The target was an MbcA/ParS/Xre antitoxin family protein from Microbulbifer.

Target sequence: MTSIPNYQPHPSGDAVLLEALLNTADHLGLKKKELGEIIHLDDRTLRRRSGLDPESAPGQLALLLVRAYRAAFVLMGGAEGARYWFSTPNRALGGVPKTLACRIDGLVRIVSYLDAMRGKV

Starting minibinder sequence: MSPSQILYVELQIIDSYPELIEKAKKNGKTAEDLDRMFDEFLEKLKTATEEEGKELFKEFLDAL

All structures and effects on binding were computational predictions, not measurements.

## Design 1

The starting binder, the first parent sequence, received p.Glu19Tyr/p.Asp39Trp. Its Glu19 had touched target Ser3, and its Asp39 had formed salt bridges with target Arg70 and Lys120. The calculation strongly disfavored the pair. No reliable complex emerged, possibly because a bulky, neutral indole could not replace a carboxylate between positive charges.

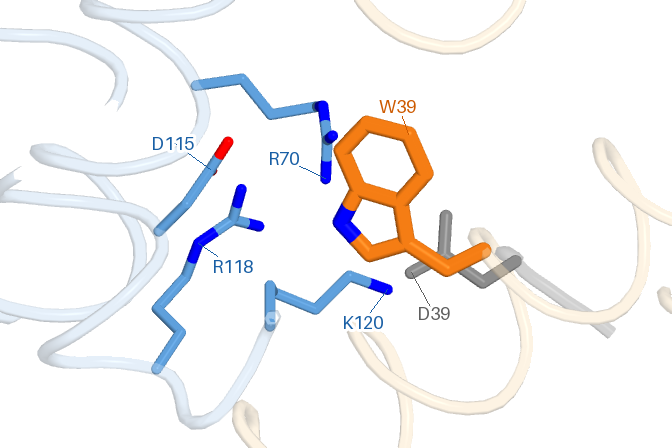
Mutation p.Asp39Trp (old side chain gray, new orange) with target Arg70, Asp115, Arg118 and Lys120 (blue). Here and below, any dashes link polar atoms that lie close in one sampled model; the text counts only contacts that most of the models share.

## Design 2

In p.Ser16Gln/p.Asp39Trp, the same aspartate changed alongside binder Ser16, which had rested against target Pro5. Binding was predicted to diminish sharply. The binder's placement was again uncertain, casting suspicion on the shared tryptophan without isolating it.

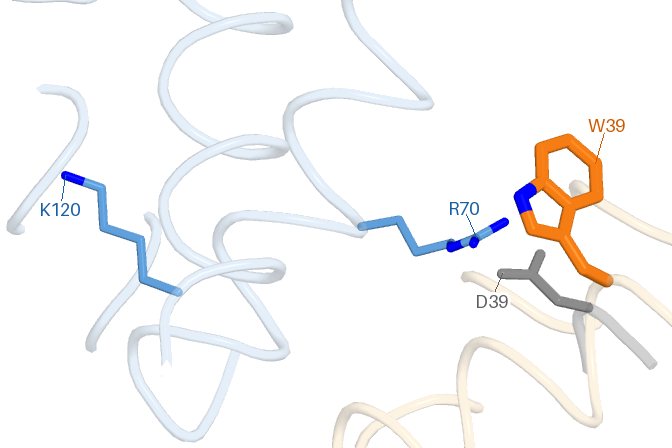
Mutation p.Asp39Trp with target Arg70 and Lys120.

## Design 3

The mutation p.Asp35Gln neutralized a second-helix residue that had formed salt bridges with target Arg70, Arg118 and Lys120 and touched Val74. This design was expected to be a much weaker binder. It could not be positioned reliably, suggesting that this basic patch needed a negative charge, which an amide lacks.

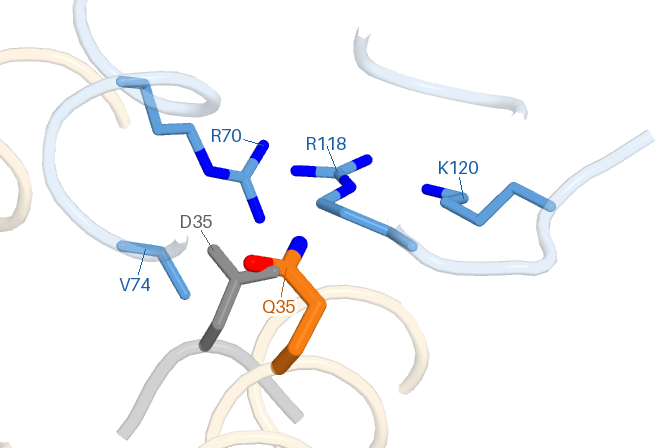
Mutation p.Asp35Gln with target Arg70, Val74, Arg118 and Lys120.

## Design 4

Binder Leu20, which only grazed target Ile4, was enlarged by p.Leu20Phe. The mutation was expected to reduce affinity. The ring did settle against Ile4, but binder Tyr17 lost its hydrogen bond to target Arg70, while binder Asp39 gained a salt bridge to target Arg118. These mixed changes offered no clear explanation.

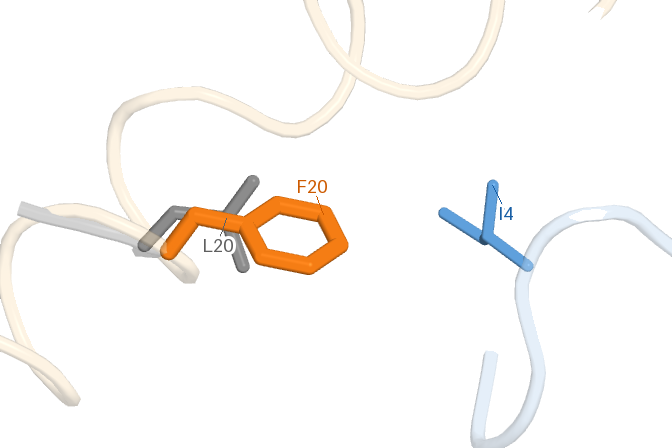
Mutation p.Leu20Phe beside target Ile4.

## Design 5

The pair p.Asp15Tyr/p.Asp35Gln removed the charge facing the basic patch and replaced binder Asp15, which had hydrogen-bonded to target Asn23 near the like-charged target Glu19. It was heavily disfavored by the calculation. No dependable arrangement resulted, and since p.Asp35Gln alone had done the same, the tyrosine's effect remained unknown.

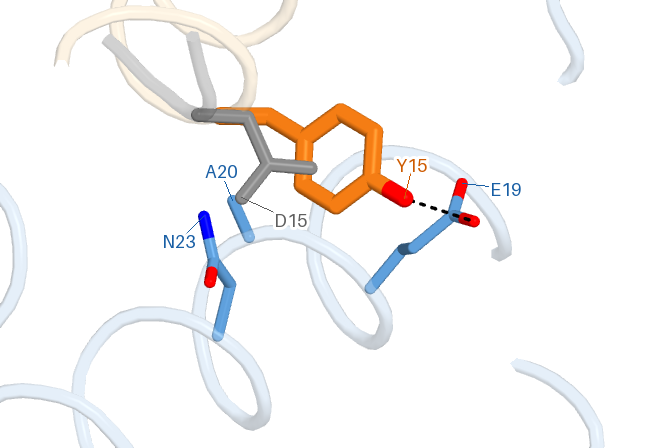
Mutation p.Asp15Tyr with target Glu19, Ala20 and Asn23.

## Design 6

The mutation p.Pro18Tyr replaced a first-helix proline lying against target Phe73. A far weaker binder was predicted. Tyrosine still met Phe73, but binder Leu11 lost contact with target Ala20, so the larger ring may have shifted the helix in its seat.

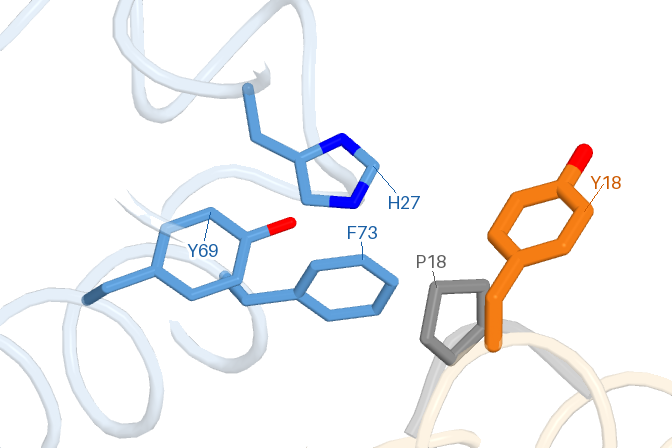
Mutation p.Pro18Tyr with target His27, Tyr69 and Phe73.

## Design 7

Before p.Met1Phe/p.Leu11Ile, binder Met1 had brushed target Tyr7, and binder Leu11 had nestled among target Val16, Leu17, Ala20 and Val66. The mutations were expected to reduce affinity greatly. No trustworthy complex was obtained. Isoleucine, which branches closer to the backbone, perhaps fitted that hydrophobic pocket poorly, although the phenylalanine could have contributed.

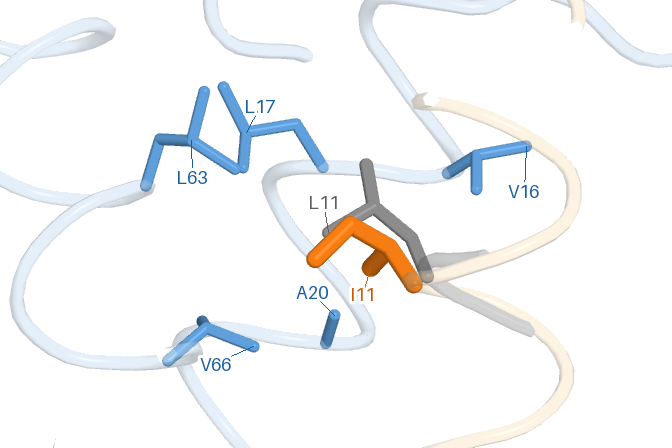
Mutation p.Leu11Ile, laid onto the parent's pose, with target Val16, Leu17, Ala20 and Val66.

## Design 8

Binder Tyr17, replaced in p.Tyr17Met, had hydrogen-bonded to target Arg70 and lain against both Arg70 and Phe73. The mutation was predicted to boost binding greatly. Methionine kept both packing contacts without the hydrogen bond, suggesting that a flexible nonpolar chain fitted there better than a rigid ring. This design became the parent sequence.

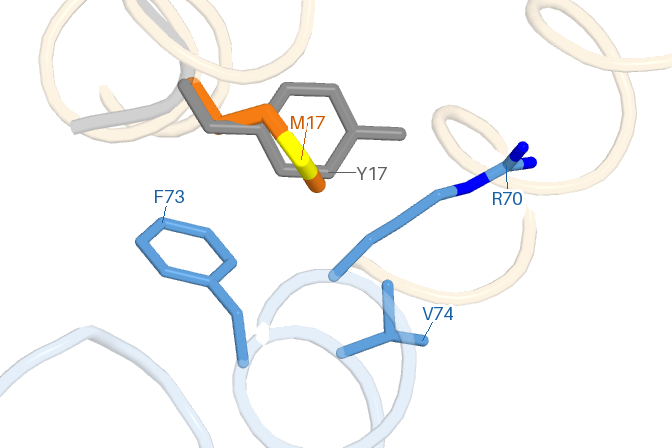
Mutation p.Tyr17Met with target Arg70, Phe73 and Val74.

## Design 9

With p.Phe38Tyr, a hydroxyl was added to a second-helix ring that leaned on target Arg70. The calculation strongly disfavored it. The complex became uncertain, perhaps because the hydroxyl found neither room nor a hydrogen-bonding partner.

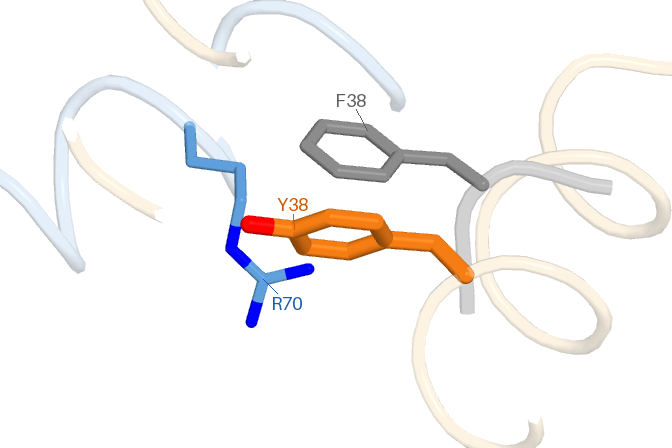
Mutation p.Phe38Tyr beside target Arg70.

## Design 10

The mutations p.Glu10Lys/p.Asp35Glu altered two binder acids: Glu10, paired with target Arg67, and Asp35, paired with target Arg70 and Arg118. Predicted binding diminished steeply. No reliable contacts could be assigned. Lysine probably repelled Arg67, and the longer glutamate may have misplaced its charge, but the effects were not separated.

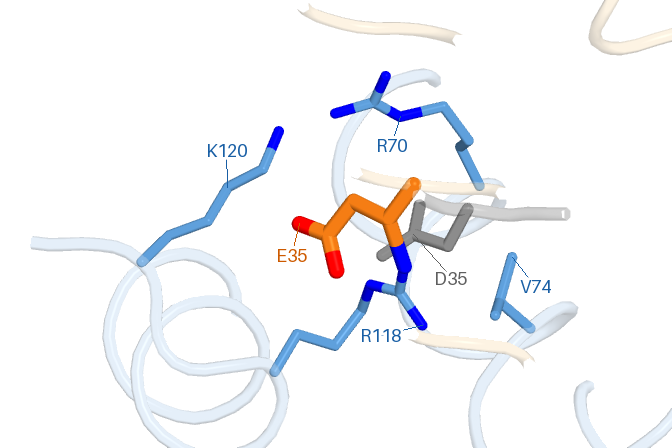
Mutation p.Asp35Glu with target Arg70, Val74, Arg118 and Lys120.

## Design 11

In p.Glu10Val/p.Met17Phe, the acid facing target Arg67 became nonpolar, and the methionine against target Arg70 and Phe73 became aromatic. A much weaker binder was expected. Its position was unresolved; losing the salt bridge, restoring a ring at position 17, or both could have been responsible.

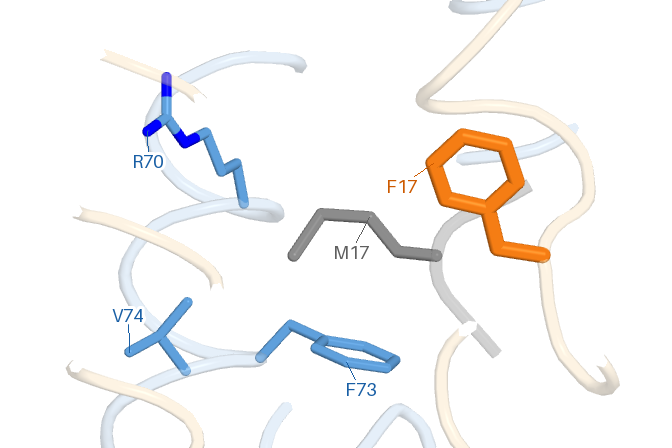
Mutation p.Met17Phe, laid onto the parent's pose, with target Arg70, Phe73 and Val74.

## Design 12

The pair p.Asp15Arg/p.Lys25Phe replaced the hydrogen-bonding partner of target Asn23 and a lysine that scarcely reached target Gly77. It was expected to reduce affinity severely. Although arginine might have attracted target Glu19, no convincing complex formed. Its length may have disturbed the Asn23 contact, but the phenylalanine could not be excluded as the cause.

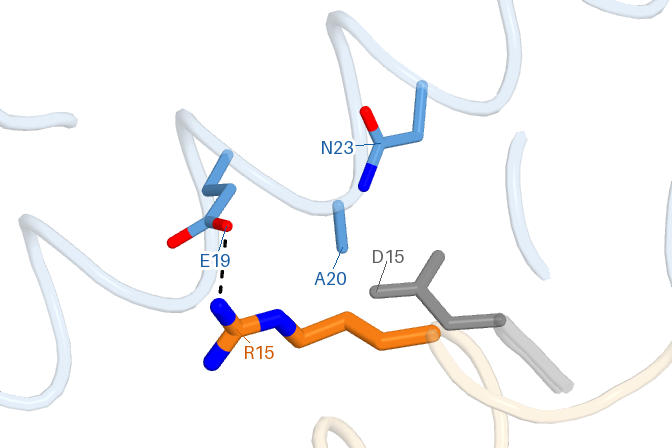
Mutation p.Asp15Arg with target Glu19, Ala20 and Asn23.

## Design 13

Binder Leu7 had sat against target Pro54 and Leu63 before p.Leu7Tyr. The mutation was predicted to diminish binding markedly. The binder lacked a well-defined placement, plausibly because tyrosine was too large for this nonpolar site.

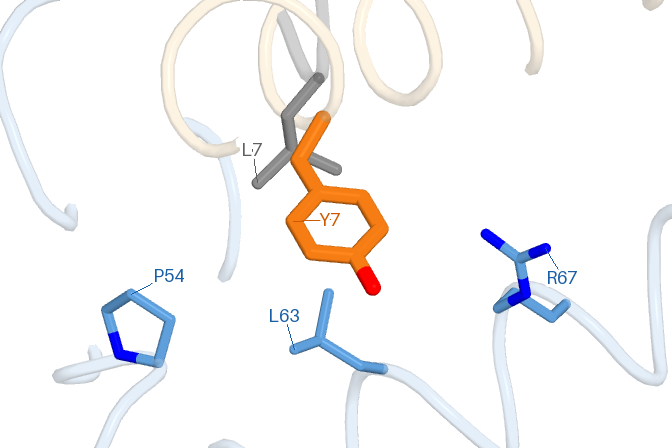
Mutation p.Leu7Tyr with target Pro54, Leu63 and Arg67.

## Design 14

Both residues changed by p.Met17Ser/p.Ile21Phe had touched target Phe73, and the methionine had also reached target Arg70. This design was strongly disfavored by the calculation. Both replacements still met Phe73, and binder Phe57 gained contact with target Tyr7, but serine fell short of Arg70. That lost packing was a likely cost.

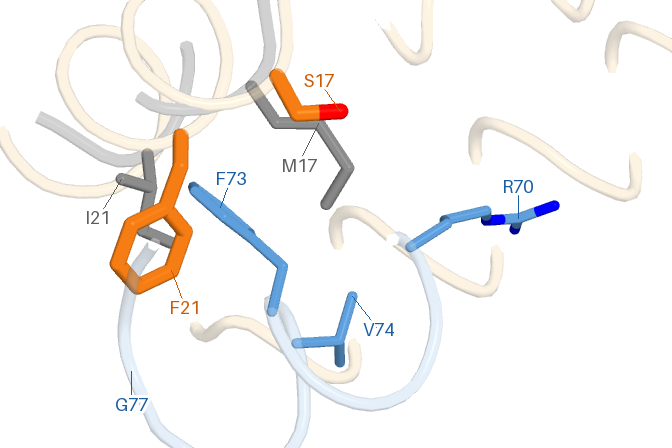
Mutations p.Met17Ser/p.Ile21Phe with target Arg70, Phe73, Val74 and Gly77.

## Design 15

The combination p.Ile21Phe/p.Glu32Phe changed the isoleucine beside target Phe73 and a second-helix glutamate that skimmed target Val74. It was expected to enhance affinity. Binder Phe21 retained the Phe73 contact, while binder Phe32 spread over target Val74, Leu75 and Arg118. Covering more nonpolar surface probably helped, though neither mutation was tested alone. Both were carried into the new parent sequence.

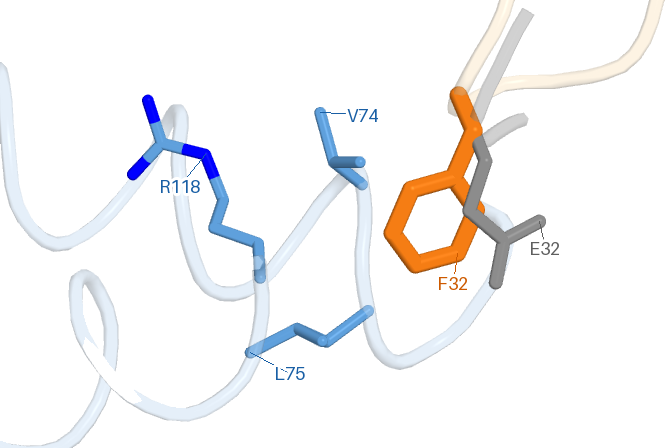
Mutation p.Glu32Phe with target Val74, Leu75 and Arg118.

## Design 16

On the third helix, p.Glu50Tyr replaced a residue in marginal contact with target Tyr7. Predicted binding was essentially unchanged. The new tyrosine made backbone-mediated hydrogen bonds with target Tyr7 and Gln8 and rested on Pro9. Contacts with this possibly mobile loop apparently added little, and the mutation was not kept.

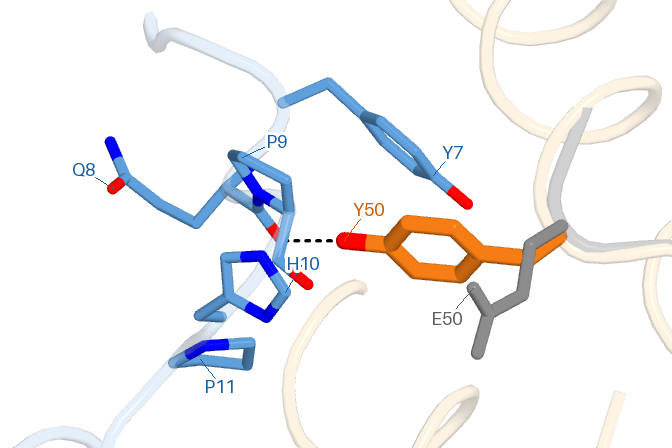
Mutation p.Glu50Tyr with target Tyr7, Gln8 and Pro9.

## Design 17

The mutation p.Leu61Phe enlarged a third-helix residue touching target Ile4. The calculation neither favored nor disfavored it. The ring kept that contact, binder Tyr8 reached target Pro11, and binder Glu50 hydrogen-bonded to target His10. Extra contacts along this loop again seemed unimportant, and the parent sequence stood.

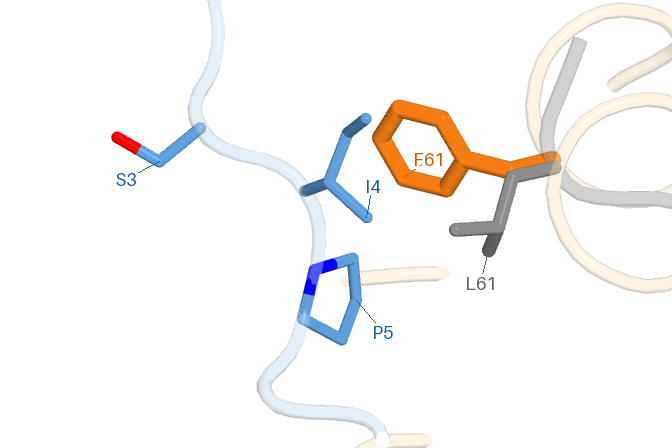
Mutation p.Leu61Phe with target Ser3, Ile4 and Pro5.

## Design 18

In p.Leu11Tyr/p.Lys54Phe, rings replaced the leucine in the target's hydrophobic pocket and a lysine lying on target Tyr7. The result was expected to be a far weaker binder. Binder Tyr11 exchanged target Ala20 for Leu63, binder Phe54 stayed on Tyr7, and binder Glu10 gained a salt bridge to target Arg70. The rearrangement suggested an overfilled pocket, although the phenylalanine's share was unknown.

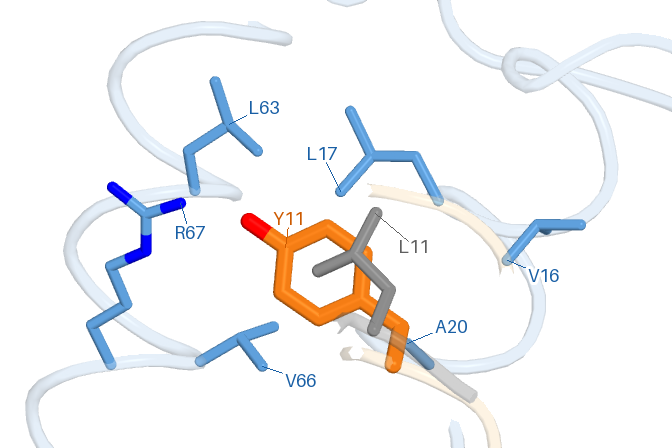
Mutation p.Leu11Tyr with target Val16, Leu17, Ala20, Leu63 and Val66.

## Design 19

The pair p.Leu7Phe/p.Glu19Leu altered the leucine against target Pro54 and Leu63 and the glutamate beside target Ser3. It was predicted to diminish binding. Both positions kept their partners, but binder Leu11 lost contact with target Val66, hinting that bulk at position 7 lifted the helix.

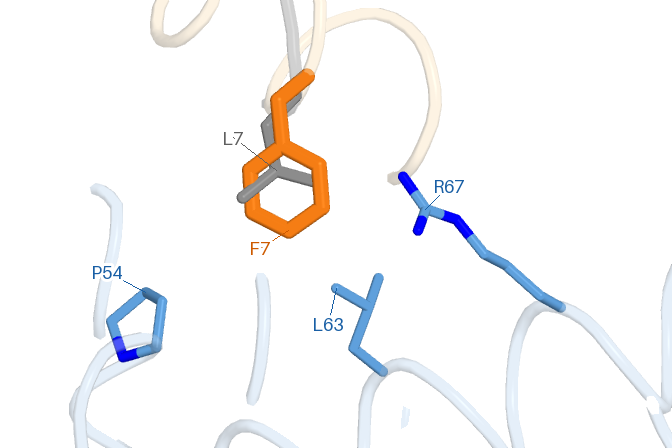
Mutation p.Leu7Phe with target Pro54, Leu63 and Arg67.

## What the predictions favored

Design 15, carrying p.Tyr17Met/p.Ile21Phe/p.Glu32Phe, ranked best overall and was expected to be a much stronger binder than the start.

Final sequence: MSPSQILYVELQIIDSMPELFEKAKKNGKTAFDLDRMFDEFLEKLKTATEEEGKELFKEFLDAL

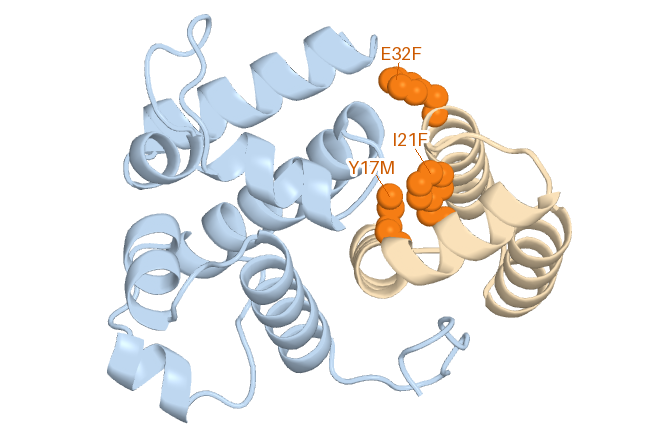
The final complex, with the target pale blue, the binder pale orange and the mutated side chains as orange spheres.

The predictions favored closely fitted nonpolar side chains on the binder's first helix: Leu7 against target Pro54 and Leu63, Leu11 in the hydrophobic pocket, flexible Met17 across target Arg70 and Phe73, and compact Pro18 beside Phe73. Phenylalanines at binder positions 21 and 32 were favored together, covering target Phe73, Val74 and Leu75.

The target's positive charges appeared to call for acids, with binder Glu10 facing target Arg67, and binder Asp35 and Asp39 facing the patch of target Arg70, Arg118 and Lys120. Only Asp35 was tested alone.

The changes to avoid, several judged only in pairs, were loss of these acids, aromatic rings at binder positions 7, 11, 17, 18 and 20, serine at 17, and tyrosine at 38. Further contacts with the target's amino-terminal loop brought no predicted gain.